Q: A tryptophan on one helix of limonene-1,2-epoxide hydrolase, from Gammaproteobacteria, lies at the centre of a nanobody's site. What surrounds it?

Target: MNQNADCLERFCWLFNSMSSDTKGDLASVYGPDVVFTDPFTTLSGREELATYFEGAYANVIQCRFTFEETIRSGTTACVSWTMHLQHRRIRGGEPIAVDGMSWLTIDNDRIVRHRDYFDAGQLLYENVPVLGAAVRWLRKHAA

Starting nanobody: QVQLQESGGGLVQAGGSLRLSCAASGNISSIYGMGWYRQAPGKEREFVAAILSSGDPLYADSVKGRFTISRDNAKNTVYLQMNSLKPEDTAVYYCASYSGRYWGQGTQVTVSS

Structure prediction before any mutation:
């Protein structure tokens, strides 16, 4: 029995419904006291999360997620994804792809803990002209 | 592999109605929920509606009350009934799986005033 299907399904639709012009319905997906963590920040509560997402989408031209694999165990779900992003401040708006995964804890059909793991270098360092060249050089010679 | 095929687009007068269809084929057991996006020239792709695996619908605020999404499981087809159409509904409408992995080619809807 898949007790998390509706909440997790709404999570995927949420992240493909947000844009610079459209806020997501976070209350349908997240508990009021959700703890969210990514490589940049840790925050608590749906209000802080909404503000964070609004900021993240402010300069997005287009953002779309492909959700690849899902592993579910009890109240925990892990979802791998690729984010396909065009952002005004990254490589002049050229399309980029960032691989990541979300570790989710679900209670009463709502996400109460959400942690994103992704390569911040794919997002920021490798796609900023000067910094990206340095990161790519380090990857090439770090073996 | 899953293929999604939209149909039912066209030209319609403001206030009119259209019904879009999205038929799924292939390894359809990997499709959980399906929905619709639209993109007008020069604008971001916008979420329109989805039908969850439970059968519950989701709607963007801009279409709530005017559009109805439904599913025929026997035909593996999702429908978008669009009523009270406005010129601002003009766009290419895309069907997509909930995972974002599978997308249709799009069908043009044009609403003239």
């Amino acid at each position: 029995m898949n007790q998390n299907a509706d909440c997790l399904e709404r999570f995927c639709w949420l992240f493909n419904s947000m844009s610079s012009d459209t806020k997501g319905d976070l209350a349908s997906v997240y508990g009021p006291d959700v703890v969210f963590t990514d490589p940049f920040t840790t925050l608590s509560g749906r209000e802080e999360l909404a503000t964070y997402f609004e900021g993240a989408y402010a300069n997005v031209i287009q953002c779309r997620f492909t959700f690849e694999e899902t592993i579910r165990s009890g109240t925990t779900a892990c979802v791998s994804w690729t984010m396909h992003l065009q952002h005004r401040r990254i490589r002049g708006g050229e399309p980029i792809a960032v691989d990541g995964m979300s570790w989710l804890t679900i209670d009463n059909d709502r996400i109460v803990r959400h942690r994103d793991y992704f390569d911040a270098g794919q997002l920021l360092y490798e796609n900023v002209p000067v910094l990206g060249a340095a990161v790519r050089w380090l990857r090439k010679h770090a073996a | 592999q899953v293929q999604l095929q939209e149909s039912g687009g066209g030209l319609v007068q403001a206030g009119g109605s259209l019904r879009l269809s999205c038929a799924a084929s292939g390894n359809i057991s990997s499709i959980y929920g399906m929905g619709w996006y639209r993109q007008a020239p020069g604008k971001e792709r916008e979420f329109v509606a989805a039908i969850l695996s439970s059968g519950d619908p989701l709607y963007a605020d801009s279409v709530k009350g005017r559009f109805t999404i439904s599913r025929d499981n026997a035909k593996n087809t999702v429908y978008l009934q669009m009523n009270s159409l406005k010129p601002e509904d003009t766009a290419v409408y895309y069907c997509a799986s909930y995972s974002g992995r599978y997308w249709g080619q799009g069908t043009q809807v044009t609403v003239s005033s």

A: The target's Trp13 meets the binder's Tyr37, Phe47, Ala50, Leu58 and Tyr98. Its helix also carries Asp6, Glu9 and Arg10, and a nearby strand carries Arg64 to Phe67. Numbering is sequential along each chain, not an antibody scheme. All structures and binding changes here are computed, with none confirmed by measurement.

Q: How do Y32M in CDR1 and Y98G in CDR3 affect the bound state?

A: They are predicted to stabilise it, and become the baseline. Met32 keeps the tyrosine's contact with the target's Glu9, adds Cys12 and makes a backbone hydrogen bond with Trp13. Gly98 only grazes the helix that Tyr98 leaned on. Removing that ring may make room for methionine, but neither substitution is tested alone.

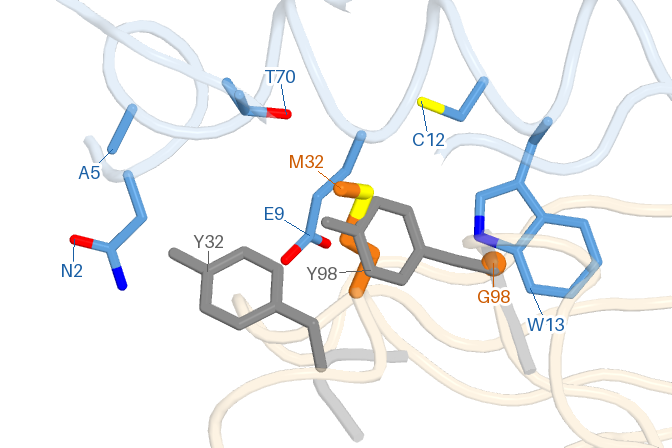
Y32M and Y98G near the target's Glu9, Cys12 and Trp13, with old side chains gray, new ones orange and target residues blue. These views use one predicted model apiece and draw its polar contacts as dashes; the text goes by what most predictions agree on, which may be fewer bonds.

Q: What is the net effect of A50K, in CDR2?

A: A large predicted loss. Ala50 rests against the target's Trp13, and with lysine no reliable pose emerges. A long, charged chain probably cannot fit there.

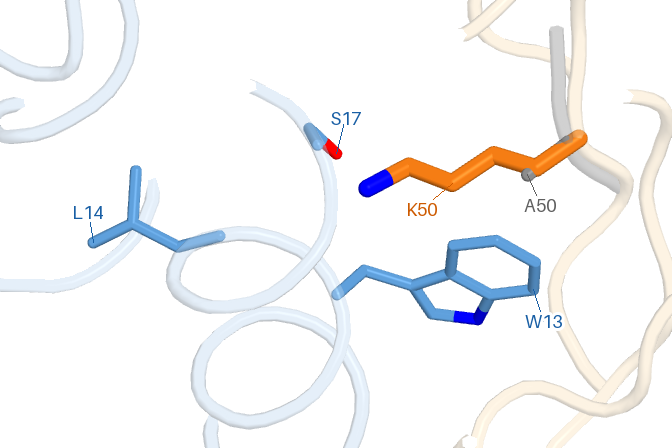
A50K beside the target's Trp13, Leu14 and Ser17.

Q: Does M32R, with S97L in CDR3, help or harm?

A: It harms predicted binding. Arg32 gives up methionine's packing and hydrogen bond, forming no salt bridge with the target's Glu9. Leu97, like serine, only skims Trp13. The lost contacts suggest position 32 as the cause, without isolating it.

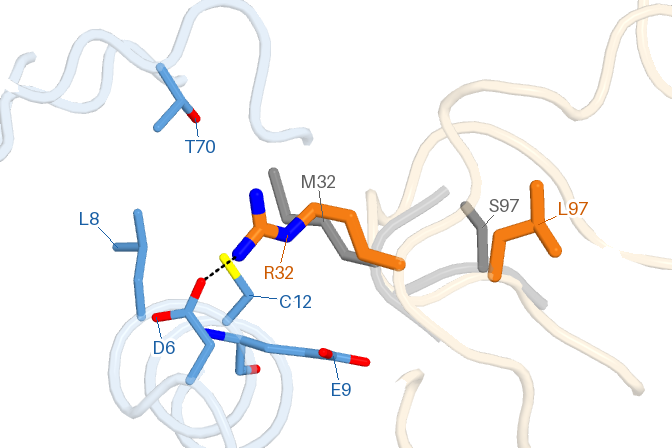
M32R and S97L near the target's Glu9 and Cys12.

Q: What does S99N, in CDR3, do to the bound state?

A: The prediction is a more stable complex, so it joins the baseline. Asn99 keeps serine's backbone hydrogen bond with the target's Phe67 and also nestles against that residue, which plausibly explains the gain.

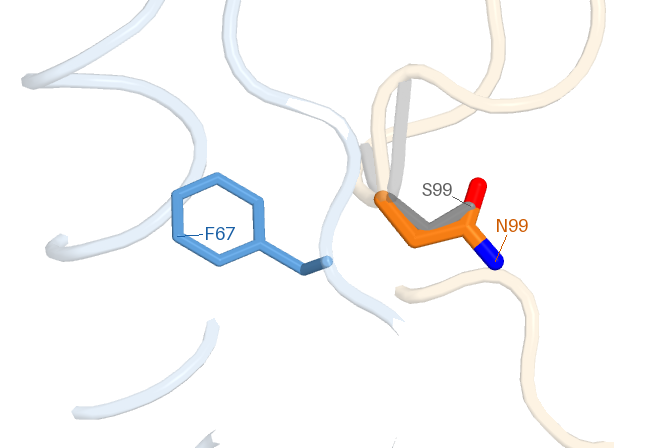
S99N beside the target's Phe67.

Q: What is the net result of G33L, in CDR1?

A: A large computed loss. Gly33 lies just within reach of the target's Glu9 and Trp13, and the leucine design has no dependable pose. There may be no room for a side chain.

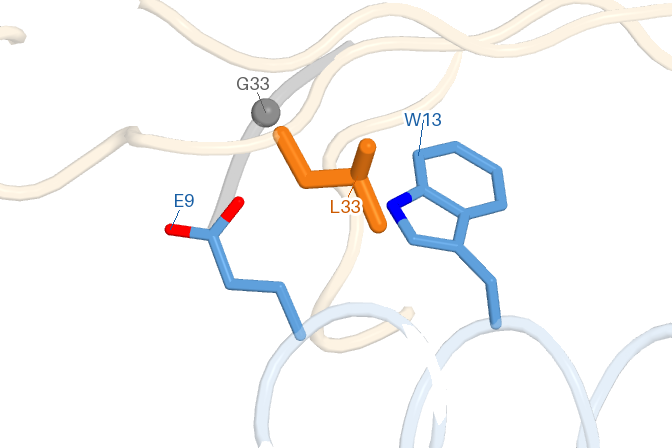
G33L laid onto the earlier design's pose, near the target's Glu9 and Trp13.

Q: Is M34L, next door, a help or a harm?

A: Neither, by prediction. Both side chains only brush the target's Trp13, and the baseline keeps methionine.

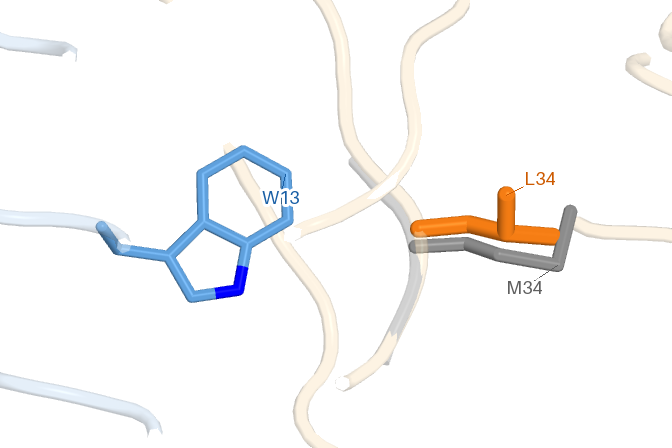
M34L near the target's Trp13.

Q: How does the complex respond to A96F, at the start of CDR3?

A: It is predicted to be destabilised. Alanine grazes the target's Trp13, whereas phenylalanine reaches Arg64. Meanwhile the binder's Tyr37 loses Trp13 and its Ser54 loses a hydrogen bond to Asp6, suggesting that the ring disturbs the fit.

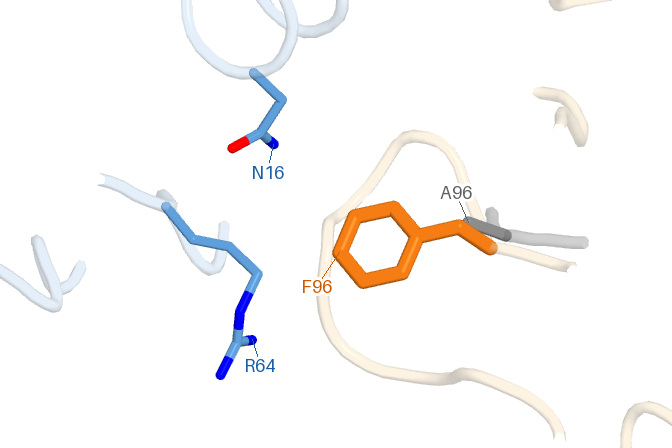
A96F near the target's Asn16 and Arg64.

Q: What is the net effect of G35V in CDR1 with S54Y in CDR2?

A: A modelled loss, with a different pose. Gly35 sits near the target's Trp13 and Ser54 bonds to Asp6, but Val35 meets Ile71, and Tyr54 meets Met101 and Tyr117. Either larger side chain could cause the move.

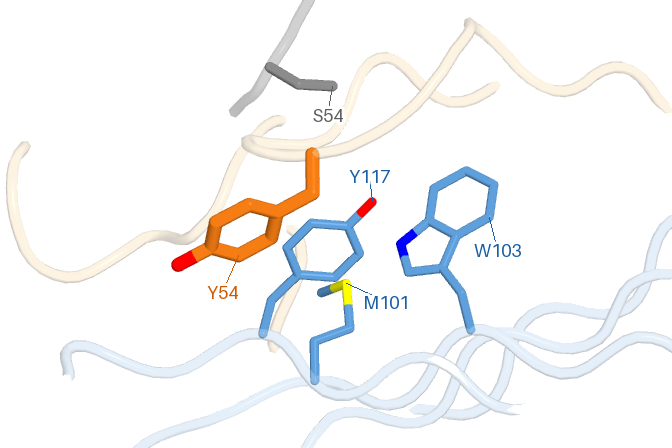
S54Y near the target's Met101, Trp103 and Tyr117, with the old binder laid onto the new pose.

Q: Plainly, does A96V help or harm?

A: It is expected to harm. Valine touches the target's Trp13 more fully than alanine, so the contacts don't explain the loss. Both larger residues tried here fare worse.

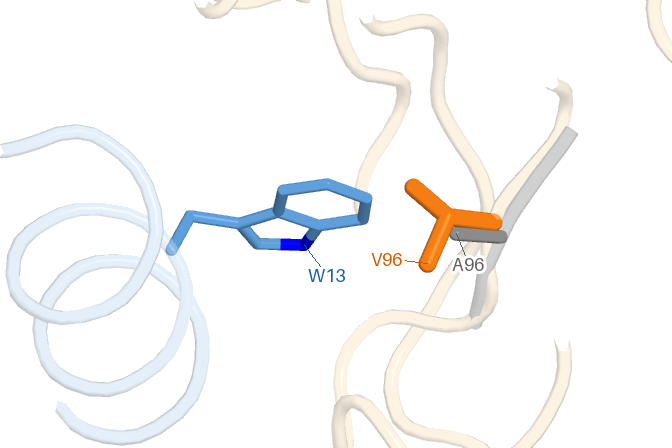
A96V beside the target's Trp13.

Q: How do A50H and S54R affect the bound state?

A: They strongly destabilise it in the prediction. His50 still meets the target's Trp13, but Arg54 trades serine's hydrogen bond to Asp6 for a glancing touch on Ala5. Crowding at position 50, the missing bond or both could be responsible.

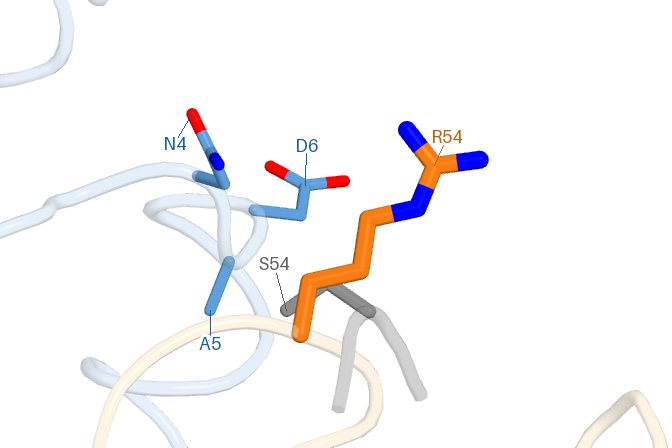
S54R near the target's Asn4, Ala5 and Asp6.

Q: What is the net change with L52H, in CDR2?

A: A large predicted loss. Leucine lies along the target's Asp6, Glu9 and Arg10, while histidine meets Trp13 instead. The binder's Ser54 loses its bond to Asp6, and its Leu58 leaves Trp13. The polar ring seems to unseat the loop.

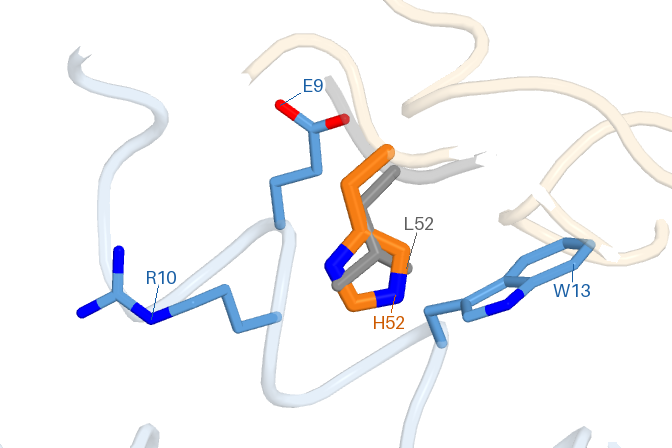
L52H near the target's Glu9, Arg10 and Trp13, with the old binder laid onto the new pose.

Q: Does R101L, in CDR3, help or harm?

A: Neither, according to the prediction. Both residues rest on the target's Thr66, so the charge appears dispensable. The baseline keeps arginine.

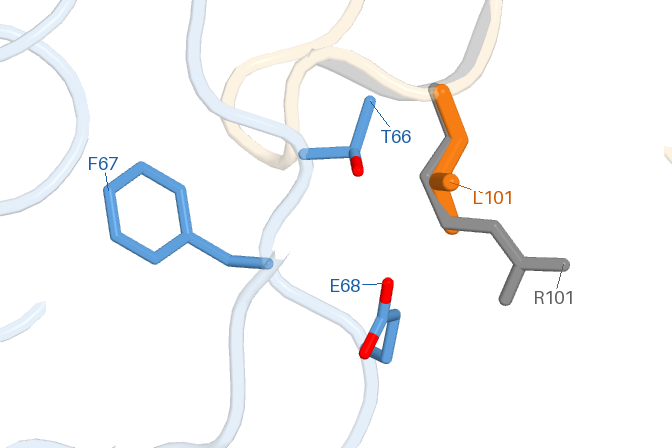
R101L near the target's Thr66, Phe67 and Glu68.

Q: What is the impact of A50V on the complex?

A: Strong predicted destabilisation. Valine keeps alanine's contact with the target's Trp13, but the binder's Leu58 loses its own. Even this modest enlargement seems too much, consistent with the lysine and histidine designs.

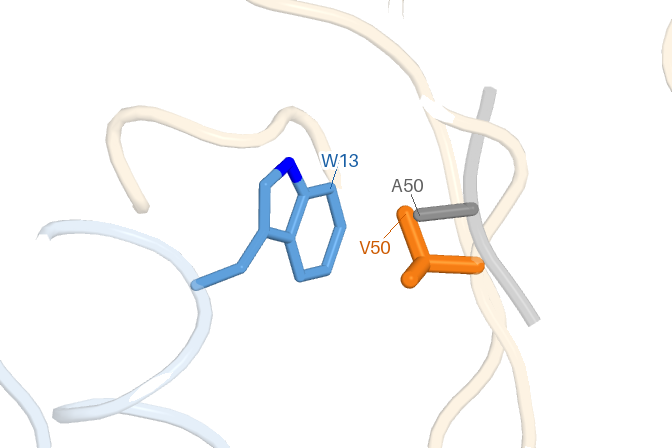
A50V beside the target's Trp13.

Q: What is the net effect of D56R, in CDR2?

A: A predicted gain, making a new baseline. Asp56 sits near the target's like-charged Asp6. Arginine forms salt bridges with Asp6 and Asp109 and lies against Arg10, while the binder's Met32 gains contact with Phe67. Replacing repulsion with attraction probably outweighs having two arginines close together.

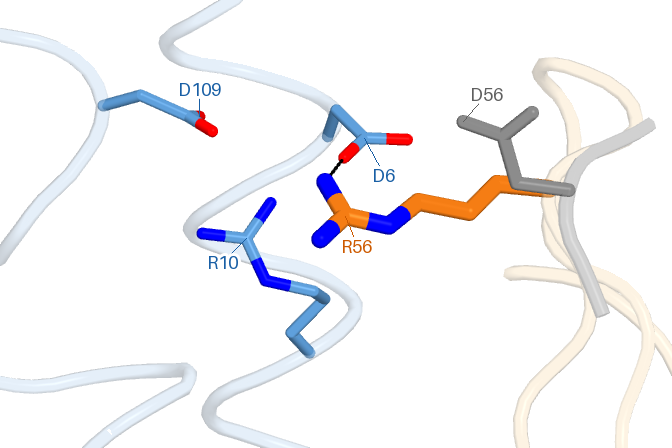
D56R among the target's Asp6, Arg10 and Asp109.

Q: Does R56E together with N99S help or harm?

A: It harms computed binding. Glu56 pairs with the target's Arg10 but gives up the bridges to Asp6 and Asp109. Ser99 keeps only the backbone bond to Phe67, and the binder's Met32 loses Phe67. Both substitutions remove earlier gains, so both may contribute.

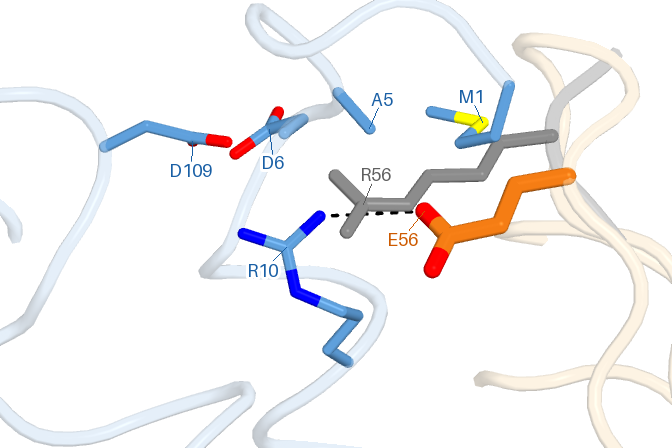
R56E near the target's Asp6, Arg10 and Asp109.

Q: How does G100S, in CDR3, affect the bound state?

A: It is predicted to be essentially unaltered. Serine keeps glycine's backbone hydrogen bond to the target's Arg64 and adds packing with Arg64 and Thr66. The binder's Tyr37 loses its bond to Asn16, perhaps cancelling that. Glycine stays.

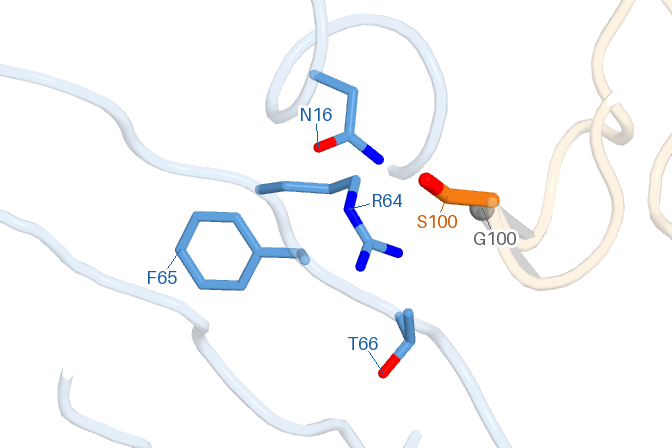
G100S near the target's Asn16, Arg64 and Thr66.

Q: What is the net result of G35A with R56S?

A: A large modelled loss. Ala35 sits closer against the target's Trp13 than glycine, but the binder's Tyr37 loses that contact. Ser56 has no lasting partner, so arginine's salt bridges vanish. That probably costs binding, though alanine may share the blame.

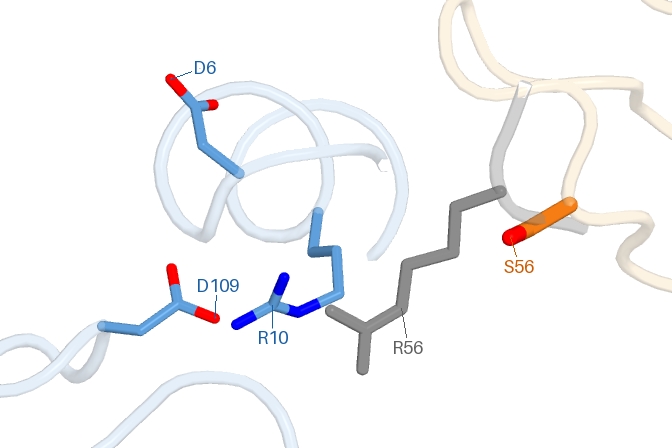
R56S near the target's Asp6, Arg10 and Asp109.

Q: Do L52M and S97N help or harm?

A: They greatly harm predicted binding. In this baseline Leu52 touches the target's Arg10 and Trp13, whereas methionine lies along Asp6, Glu9 and Arg10. Asn97, like serine, only skims Trp13. The binder's Met32 loses Cys12, Phe67 and its bond to Trp13, and either substitution could be responsible.

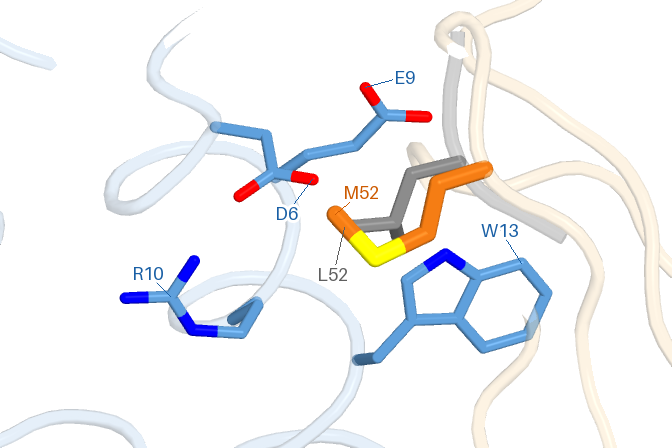
L52M near the target's Asp6, Glu9, Arg10 and Trp13.

Q: Which design is best overall?

A: The one carrying Y32M, D56R, Y98G and S99N. It is predicted to bind far better than the start, with a confidently modelled interface.

Final nanobody: QVQLQESGGGLVQAGGSLRLSCAASGNISSIMGMGWYRQAPGKEREFVAAILSSGRPLYADSVKGRFTISRDNAKNTVYLQMNSLKPEDTAVYYCASGNGRYWGQGTQVTVSS

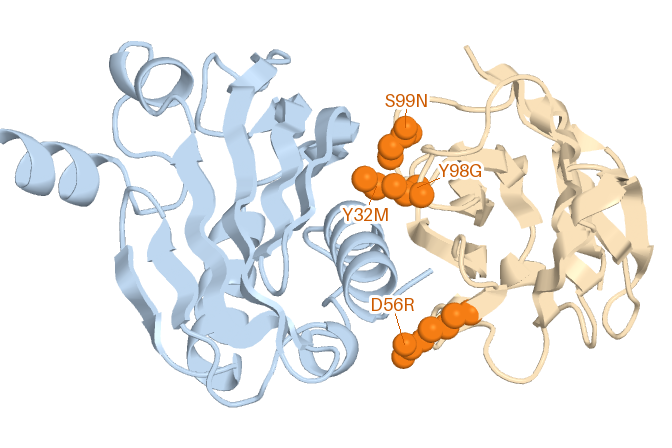
The final complex, with the target pale blue, the binder pale orange and side chains that differ from the start as orange spheres.

Q: What does this target want from a binder?

A: The predictions favor a close, largely hydrophobic fit around its Trp13, supplied by the binder's Tyr37, Phe47, Ala50, Leu52 and Leu58. They also favor Met32 paired with Gly98, Asn99 against the target's Phe67, and a positive Arg56 reaching Asp6 and Asp109. The binder's Ser53 and Ser54 provide hydrogen bonds to Glu9 and Asp6.

Binder positions 34, 100 and 101 tolerate the substitutions tried. Avoid enlarging Gly33, Ala50 or Ala96, putting histidine at 52, or putting an acid at 56. Replacements at 35, 54 and 97 appear only in paired designs with weaker predicted binding, so their individual effects remain uncertain.